# A minibinder against a DUF5615 domain-containing protein

The target was a DUF5615 domain-containing protein from Actinomycetota, and the sequence used may represent one domain of it.

Target sequence: MRLLLDEMLSRSIAEGLRRRGHDAIALTEDPSWVSLGDAEVLDLARTERRALVTNNVADFRALHLQATEPSAAGHFGIIFLSSRRRRRKSDTGPIIKALEEMLATHAQDDALANSEAWL

The site included an acidic patch (Asp6, Glu7, Asp38), the stretch from Asn56 to Leu65, and an adjoining surface around Ser82, Ser83 and Trp118. All structures and binding outcomes described here were computational predictions, and none was measured experimentally.

Starting minibinder, 87 residues: PPPLSREERQKARLRREYREQPEEWIRKARRMRRDIEERGNPEALRLADAFLAALEAGDYDSPALDPAVYNALAEALALAQHREFLQ

The predicted pose of the binder on its target:
């Protein structure tokens, strides 16, 4: 499974996952993505065949419902960070570890297709 | 000047929506509060109470209405639905 990290997540998380052999990229790593809206971010994740990692539960749950309607394009998964997780700059290690555990049980790119998961 | 982050854009959008559609947001907040109360989630209920109170007071710049709070309420509602399916 390949990951796209939403803007509010540190690029250090994606870098740490890549050092561990995973295919992950953060939105903050490409300047051309700086102005994308939520729907455009989900569409980017879909065209790149990546599961999206975000803490924006309200907006992306709404987009999930739209994308999974009959005849809609779908997506490759949305992974929500629980509000119980601290997202300070010093807290990237626990997030990297939790994502790696999920990746270990979800090897295929489509393992979370059209699904929501919680970290 | 740097462009607004997506969090800053979400906050501005929500504040605009609260001002433009206050009765719709109050109805939504009442539904969320009711659903959270039925599941016995006291931390989420406290957030829902403060969210609703800020809307009813017209205090649309209140921290109780920040995107982080709204996202925590959405999470609480999603987890309640998930537990319902597992039982």
């Amino acid at each position: 499974m390949r990951l796209l990290l939403d803007e509010m997540l540190s690029r250090s998380i994606a870098e740490g996952l890549r050092r561990r052999g995973h295919d992950a990229i953060a939105l903050t790593e490409d300047p051309s993505w700086v102005s994308l809206g939520d729907a455009e971010v989900l569409d980017l994740a879909r065209t790149e065949r990546r599961a999206l990692v975000t803490n924006n539960v309200a907006d992306f749950r709404a987009l999930h419902l739209q994308a999974t309607e009959p005849s809609a394009a779908g997506h490759f998964g949305i992974i929500f960070l629980s509000s119980r997780r601290r997202r300070r700059k010093s807290d990237t290690g626990p997030i990297i570890k939790a994502l790696e555990e999920m990746l270990a049980t979800h090897a295929q790119d489509d393992a979370l297709a059209n699904s929501e998961a919680w970290l | 000047p740097p462009p607004l982050s997506r969090e800053e854009r979400q906050k501005a959008r929500l504040r605009r929506e609260y001002r433009e559609q206050p009765e719709e947001w109050i109805r939504k907040a009442r539904r969320m509060r009711r659903d959270i109360e039925e599941r016995g989630n006291p931390e989420a209920l406290r957030l829902a109470d403060a969210f609703l109170a800020a809307l009813e007071a017209g205090d649309y710049d209140s921290p109780a209405l920040d995107p982080a709070v709204y996202n925590a309420l959405a999470e609480a509602l999603a987890l309640a639905q998930h537990r319902e399916f597992l039982q």

In each round, the binder was mutated and compared with the parent sequence, the best design up to that point. The parent changed only where stated.

## Target Asn56–Asp59 and the flanking surfaces

Round 1 introduced Gln10→Arg/Asn71→Trp. Gln10, in the binder's first helix, hydrogen-bonded to target Asn56 and Asp59. Asn71, in its fourth helix, lay against target Asn56 and bonded to the backbone of Val57 and Ala58. The pair was predicted to be severely damaging, and no reliable binding mode emerged. A bulky indole may have been a poor substitute for a small polar group beside the target backbone.

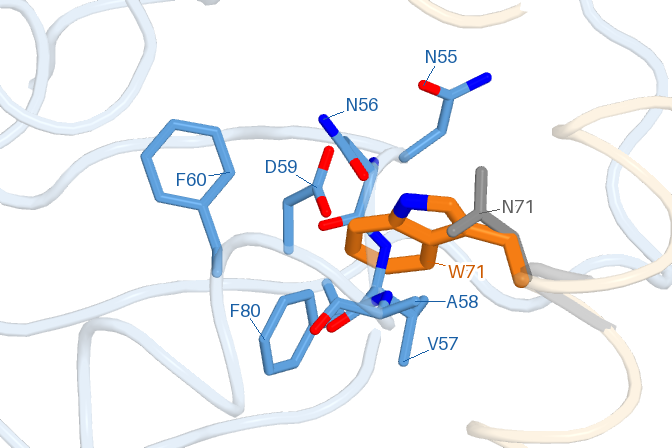
Asn71→Trp overlaid on the earlier pose, with the old side chain gray, the new one orange and target residues, including Asn56, Val57 and Ala58, blue. These views use one predicted model apiece and draw its polar contacts as dashes; some don't hold up in repeat predictions, and the text doesn't count them.

In round 2, Ala78→Arg replaced a binder loop residue resting on target Arg61 and Trp118. Predicted affinity fell sharply. The complex could not be modelled with confidence, possibly because a long cation beside target Arg61 brought both crowding and repulsion.

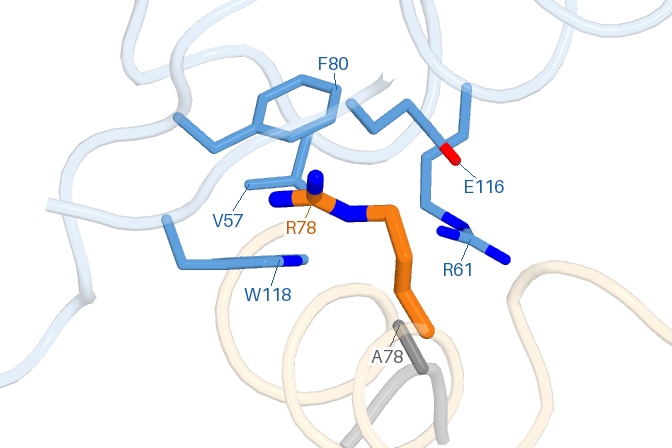
Ala78→Arg overlaid on the earlier pose near target Arg61, Glu116 and Trp118.

Round 3 tested Gln10→Arg/Asn71→Asp, again replacing the two amides facing target Asn56–Asp59. The predicted effect was positive, and this variant became the parent sequence. Arg10 kept the hydrogen bond to target Asn56 and formed a salt bridge with Asp59, while Asp71 preserved the bonds to the target backbone. Charge pairing may have helped, although neither mutation was tested alone. Because round 1 also contained Arg10, the gap between the two variants came from position 71.

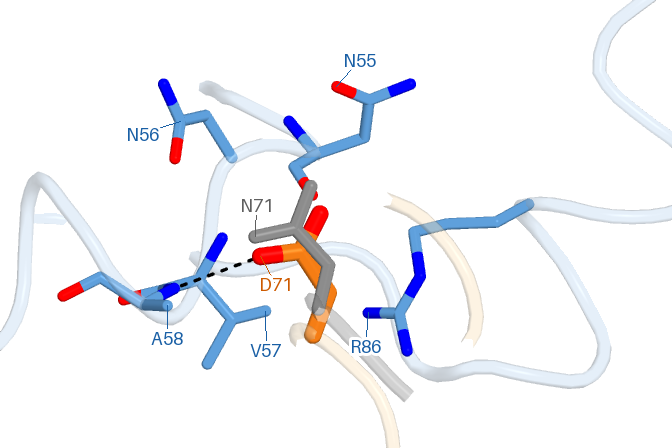
Asn71→Asp beside target Asn56, Val57, Ala58 and Arg86.

Round 4 combined Arg6→Phe/Asp71→Thr. Binder Arg6, in the first helix, formed salt bridges with target Asp6, Glu7 and Asp38, and Asp71 held the target backbone at Val57 and Ala58. The variant underperformed badly in silico, with no dependable pose. Phenylalanine could not pair with carboxylates, and the branched threonine may have fitted the backbone site poorly.

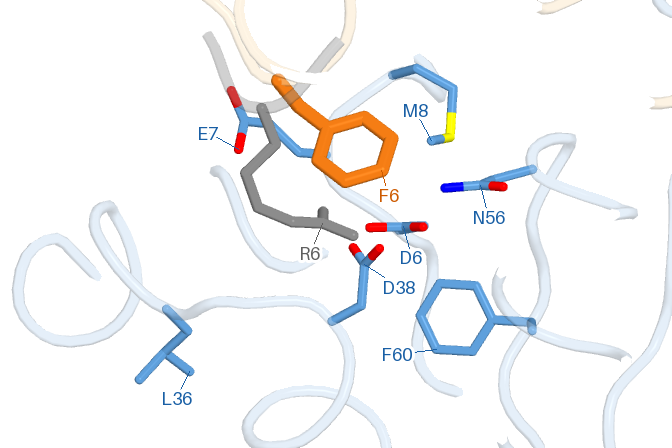
Arg6→Phe overlaid on the earlier pose near target Asp6, Glu7 and Asp38.

In round 5, Arg10→Gln/Ala78→Ser altered the partner of target Asn56 and Asp59 and the loop residue next to target Arg61 and Trp118. A far weaker binder was expected, and its placement was uncertain. Losing the charge at position 10 was a plausible cause, though the starting design had docked with glutamine there.

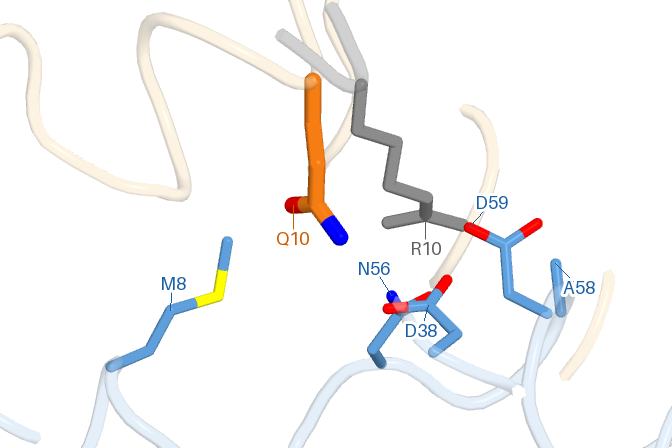
Arg10→Gln near target Asp38, Asn56 and Asp59.

Round 6 made Ser5→Glu/Ala68→Val at two peripheral binder positions, which only grazed target Glu7 and Arg86, respectively. Predicted affinity fell. Neither new residue made a lasting contact, but the pose shifted and binder Arg6 lost its salt bridges to target Asp6 and Asp38. The harm may therefore have been indirect.

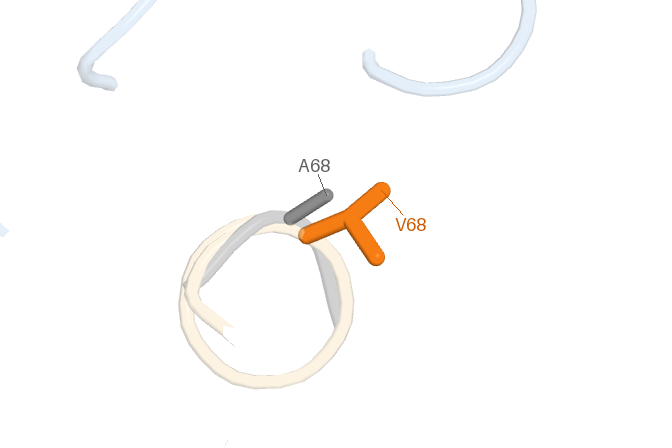
Ala68→Val, with no target residue close enough to be drawn.

## The surface around target Arg61

Round 7 introduced Leu77→Met/Ala78→Ser in the loop following the binder's fourth helix. Leu77 had no persistent target contact, whereas Ala78 lay on target Arg61 and Trp118. The pair was predicted to be highly advantageous and was carried forward as the parent sequence. Ser78 only brushed target Arg61, but the backbones of binder Met77 and Ala74 now hydrogen-bonded to that arginine, and binder Leu79 settled against it. The loop had probably rearranged around Arg61, an effect that could not be assigned to either mutation alone.

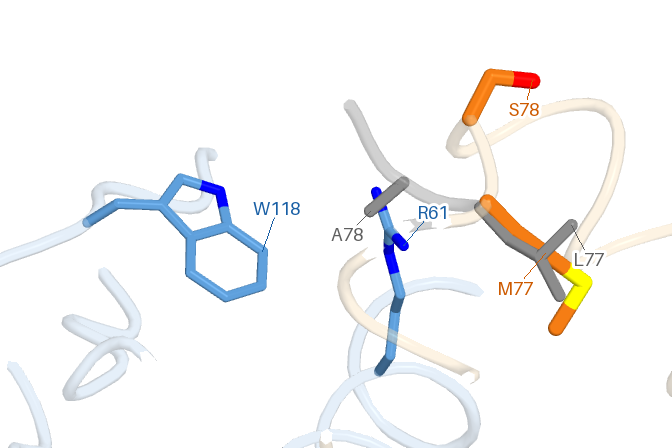
Leu77→Met/Ala78→Ser near target Arg61 and Trp118.

In round 8, Glu75→Trp replaced a fourth-helix residue that hydrogen-bonded to target Ser82 and Ser83 and leaned on Trp118. The predicted effect was strongly negative, and no credible complex was obtained. Tryptophan lacked the carboxylate that accepted hydrogen bonds from the serines, and it may also have been too large.

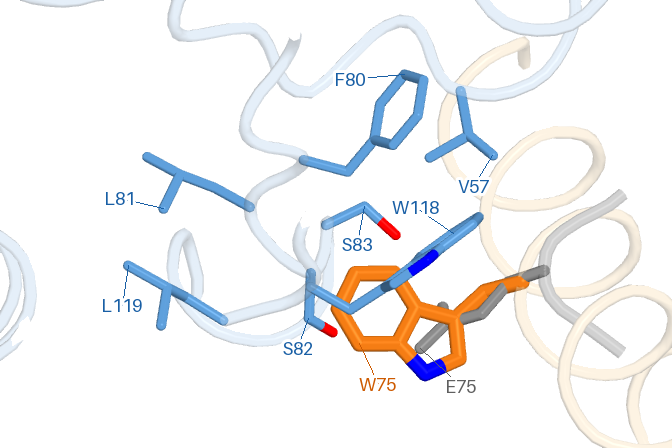
Glu75→Trp near target Ser82, Ser83 and Trp118.

Round 9 paired Arg13→Tyr/His82→Gln. Binder Arg13, in the first helix, formed a salt bridge with target Asp59, and binder His82, in the fifth, rested on target Ala58 and Arg61. Predicted affinity dropped steeply, and the pose was unresolved. Losing the charge pair, the ring or both could have been responsible.

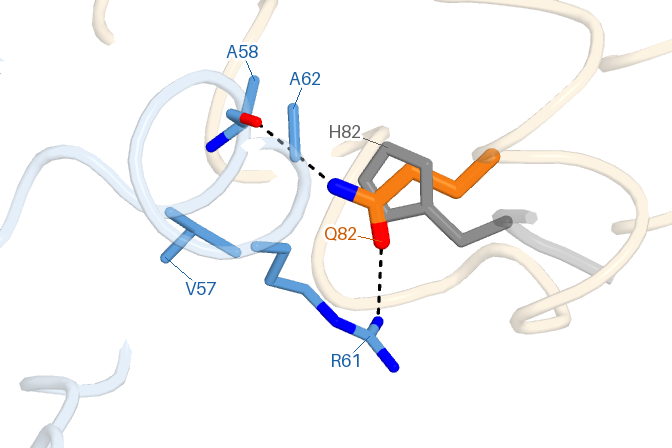
His82→Gln near target Ala58, Arg61 and Ala62.

Round 10 tested Ala74→Tyr, at a fourth-helix residue that touched target Ala58 and bonded to Arg61 through its backbone. The mutation was predicted to be very damaging. Tyr74 kept both interactions, yet binder Leu79 lost contact with target Arg61 and His64. The larger side chain may have pried the neighboring part of the interface apart.

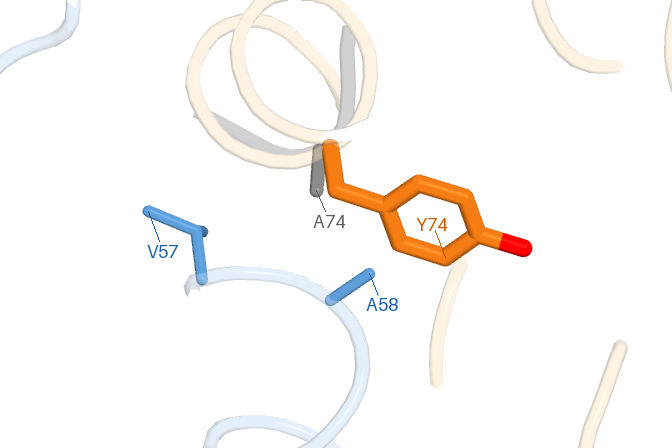
Ala74→Tyr beside target Val57 and Ala58.

In round 11, Arg6→Leu/Leu79→Phe changed the arginine in the target's acidic patch and a fifth-helix leucine nestled against target Arg61, His64 and Leu65. The variant greatly underperformed in silico and could not be docked convincingly. As in round 4, a hydrophobic side chain at position 6 could not make the salt bridges, though Phe79 may have shared the blame.

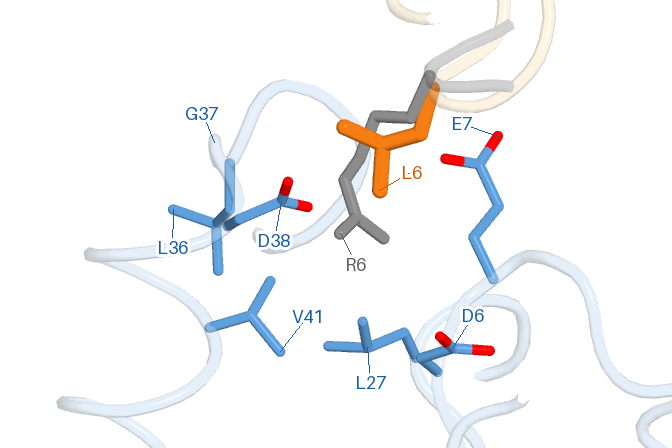
Arg6→Leu near target Asp6, Glu7, Asp38 and Val41.

Round 12 combined Ala72→Arg/Leu79→Phe, replacing the same leucine and a fourth-helix alanine that scarcely reached target Ser83. Here a much weaker binder was expected. Arg72 gained contact with target Ser83, but Phe79 no longer reached target Leu65, and the bond from the binder's Met77 backbone to target Arg61 disappeared. The rigid ring may have fitted less well than leucine, although its effect was not isolated.

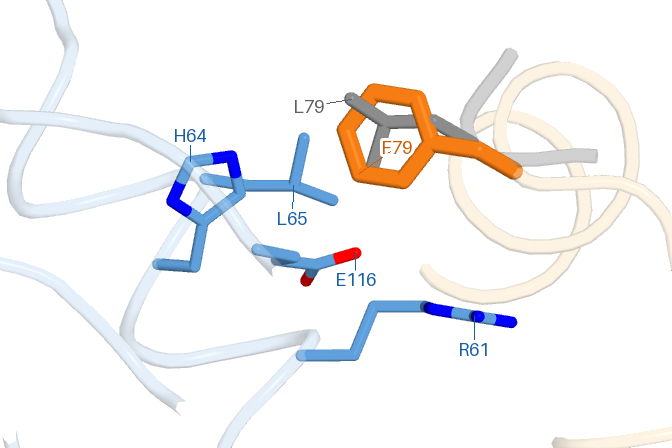
Leu79→Phe near target Arg61, His64 and Leu65.

Round 13 made Leu79→Tyr/His82→Glu, at fifth-helix residues that together covered target Ala58, Arg61, His64 and Leu65. The predicted effect was negative. Tyr79 hydrogen-bonded to target Glu116 but left His64 and Leu65, while binder Glu82 formed a salt bridge with target Arg61 and touched Leu65 instead of Ala58. The new polar interactions apparently did not repay the lost packing.

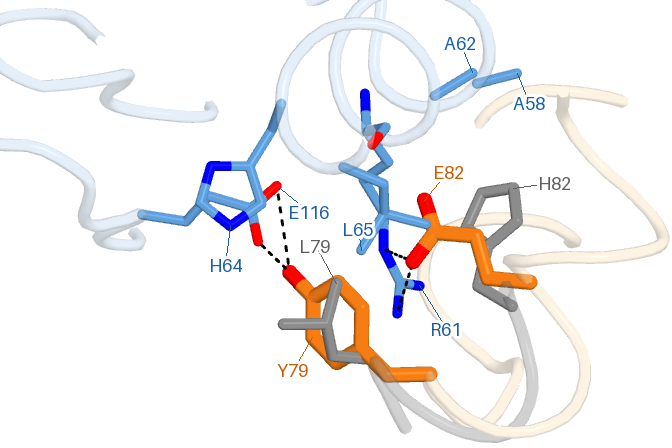
Leu79→Tyr/His82→Glu near target Arg61, His64, Leu65 and Glu116.

In round 14, His82→Phe alone changed the binder ring lying on target Ala58 and Arg61. Predicted affinity rose, making this the new parent sequence. Phe82 retained both contacts and extended to target Ala62. A nonpolar ring probably suited a surface formed by two alanines and the aliphatic part of an arginine.

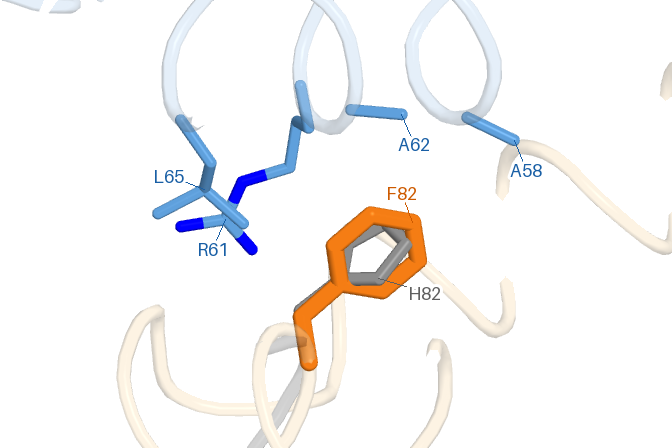
His82→Phe beside target Ala58, Arg61 and Ala62.

Round 15 introduced Glu7→Ser/Phe82→Asn. Binder Glu7, in the first helix, leaned on target Met8, and Phe82 covered target Ala58, Arg61 and Ala62. The pair was predicted to be severely damaging. Ser7 made only glancing contacts and Asn82 no stable ones. Binder Ser78 gained a hydrogen bond to target Arg61, but binder Ala74, Met77 and Leu79 lost their hold on it, suggesting that the ring had supported this arrangement.

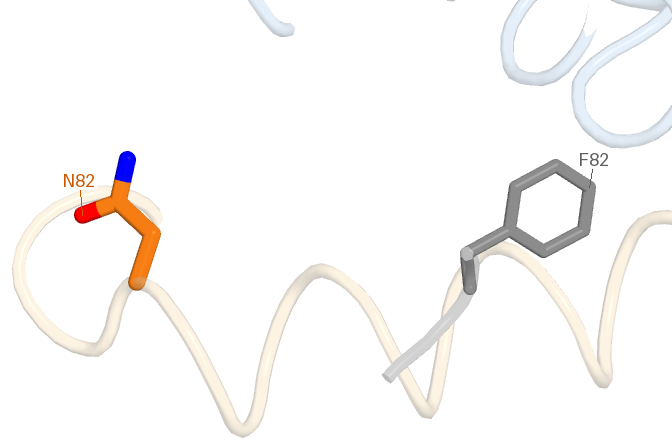
Phe82→Asn, with the old binder overlaid on the new pose and no target residue close enough to be drawn.

Round 16 tested Met77→Asp, at the loop residue whose backbone bonded to target Arg61. The variant fell far behind its parent in silico. Asp77 lost that bond and formed no salt bridge in return, while binder Leu79 withdrew from target Arg61 and His64. Methionine had perhaps served to shape the loop, a role that an opposite charge near Arg61 could not replace.

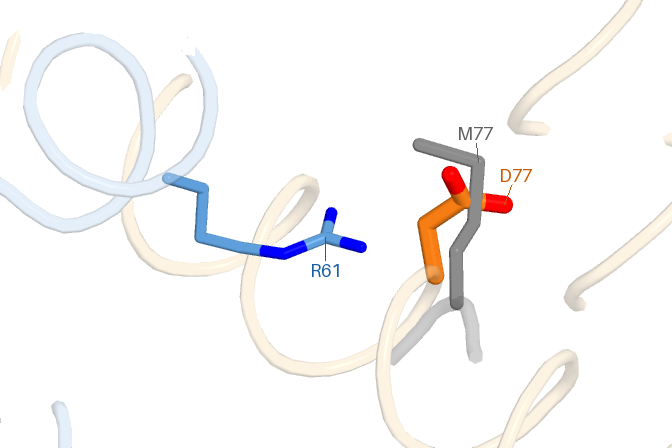
Met77→Asp near target Arg61.

## The target's acidic patch and exposed backbone

In round 17, Arg10→Met/Asp71→Leu replaced the binder's partner for target Asn56 and Asp59 and its anchor on the Val57–Ala58 backbone. Predicted affinity fell steeply. Met10 hardly reached its former partners, and Leu71 lay against target Asn56–Ala58 without hydrogen bonds. Nonpolar contact was probably a poor exchange where target polar groups needed partners.

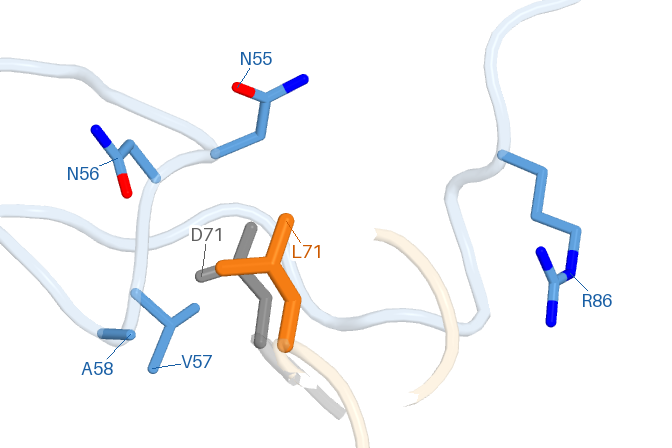
Asp71→Leu beside target Asn56, Val57 and Ala58.

Round 18 made Arg9→Glu, at a first-helix residue only marginally in contact with target Leu36. The mutation was predicted to be tolerated, with essentially no change, and the parent sequence was retained. Glu9 made no consistent target contact, suggesting that charge mattered little at this edge position.

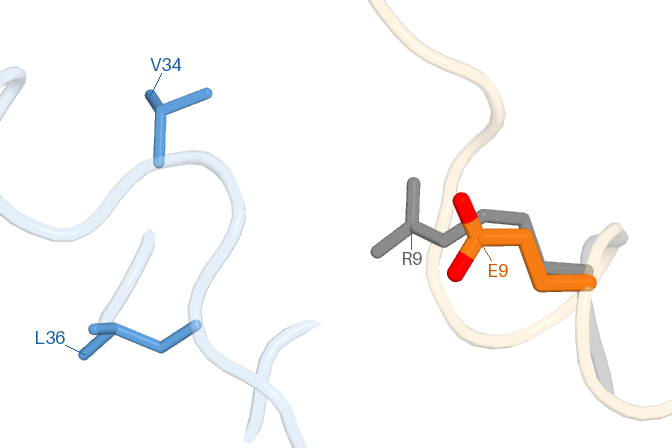
Arg9→Glu near target Val34 and Leu36.

Round 19 combined Arg6→His/Asp71→Tyr, changing the binder residues that engaged target Asp6, Glu7 and Asp38 and the Val57–Ala58 backbone. The predicted effect was strongly negative. His6 touched target Glu7 without forming salt bridges, and Tyr71 lost the bonds to the target backbone. Binder Arg10 gained a salt bridge to target Asp38 but gave up its hydrogen bond to Asn56. Histidine, shorter and mostly neutral, was probably a poor stand-in for arginine, though the two mutations were not separated.

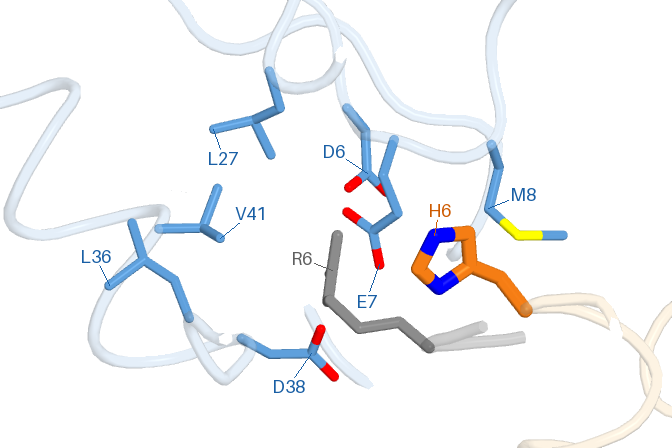
Arg6→His near target Asp6, Glu7 and Asp38.

## The interface as a whole

The best design came from round 14 and carried Gln10→Arg/Asn71→Asp/Leu77→Met/Ala78→Ser/His82→Phe. It far outperformed the starting design in silico, and its interface was predicted with confidence.

Final minibinder: PPPLSREERRKARLRREYREQPEEWIRKARRMRRDIEERGNPEALRLADAFLAALEAGDYDSPALDPAVYDALAEAMSLAQFREFLQ

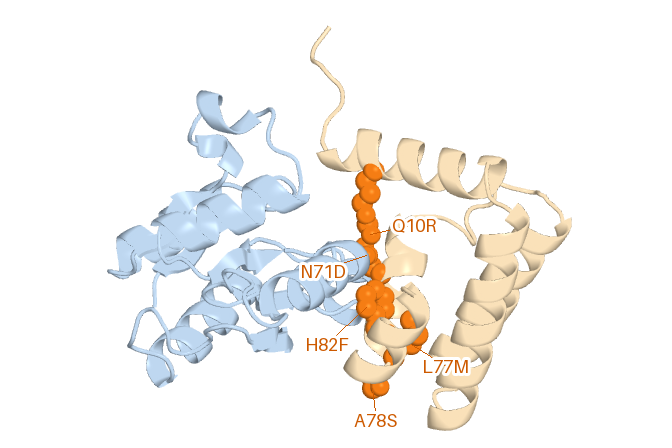
The final complex, with the target pale blue, the binder pale orange and side chains differing from the start shown as orange spheres.

On the polar side of the site, the predictions favored arginines at binder positions 6, 10 and 13, the first facing target Asp6, Glu7 and Asp38 and the others Asp59. They also favored a short hydrogen-bond acceptor at binder position 71 for the target's Val57–Ala58 backbone, and glutamate at 75 for the target serines. Support for positions 6, 10, 13 and 71 came from paired mutations and was correspondingly less direct.

Around target Arg61, the predictions favored backbone hydrogen bonds from a small binder Ala74 and from Met77, accompanied by Ser78. Beside these, binder Leu79 covered target His64 and Leu65, and a nonpolar ring at binder position 82 covered target Ala58 and Ala62.

The predictions argued against replacing the interface arginines with neutral residues, against bulky side chains at 71, 74, 75 and 78, against aspartate at 77, and against aromatic rings at 79. Trading the packing at 79 and 82 for polar contacts was also disfavored, even when it added a salt bridge.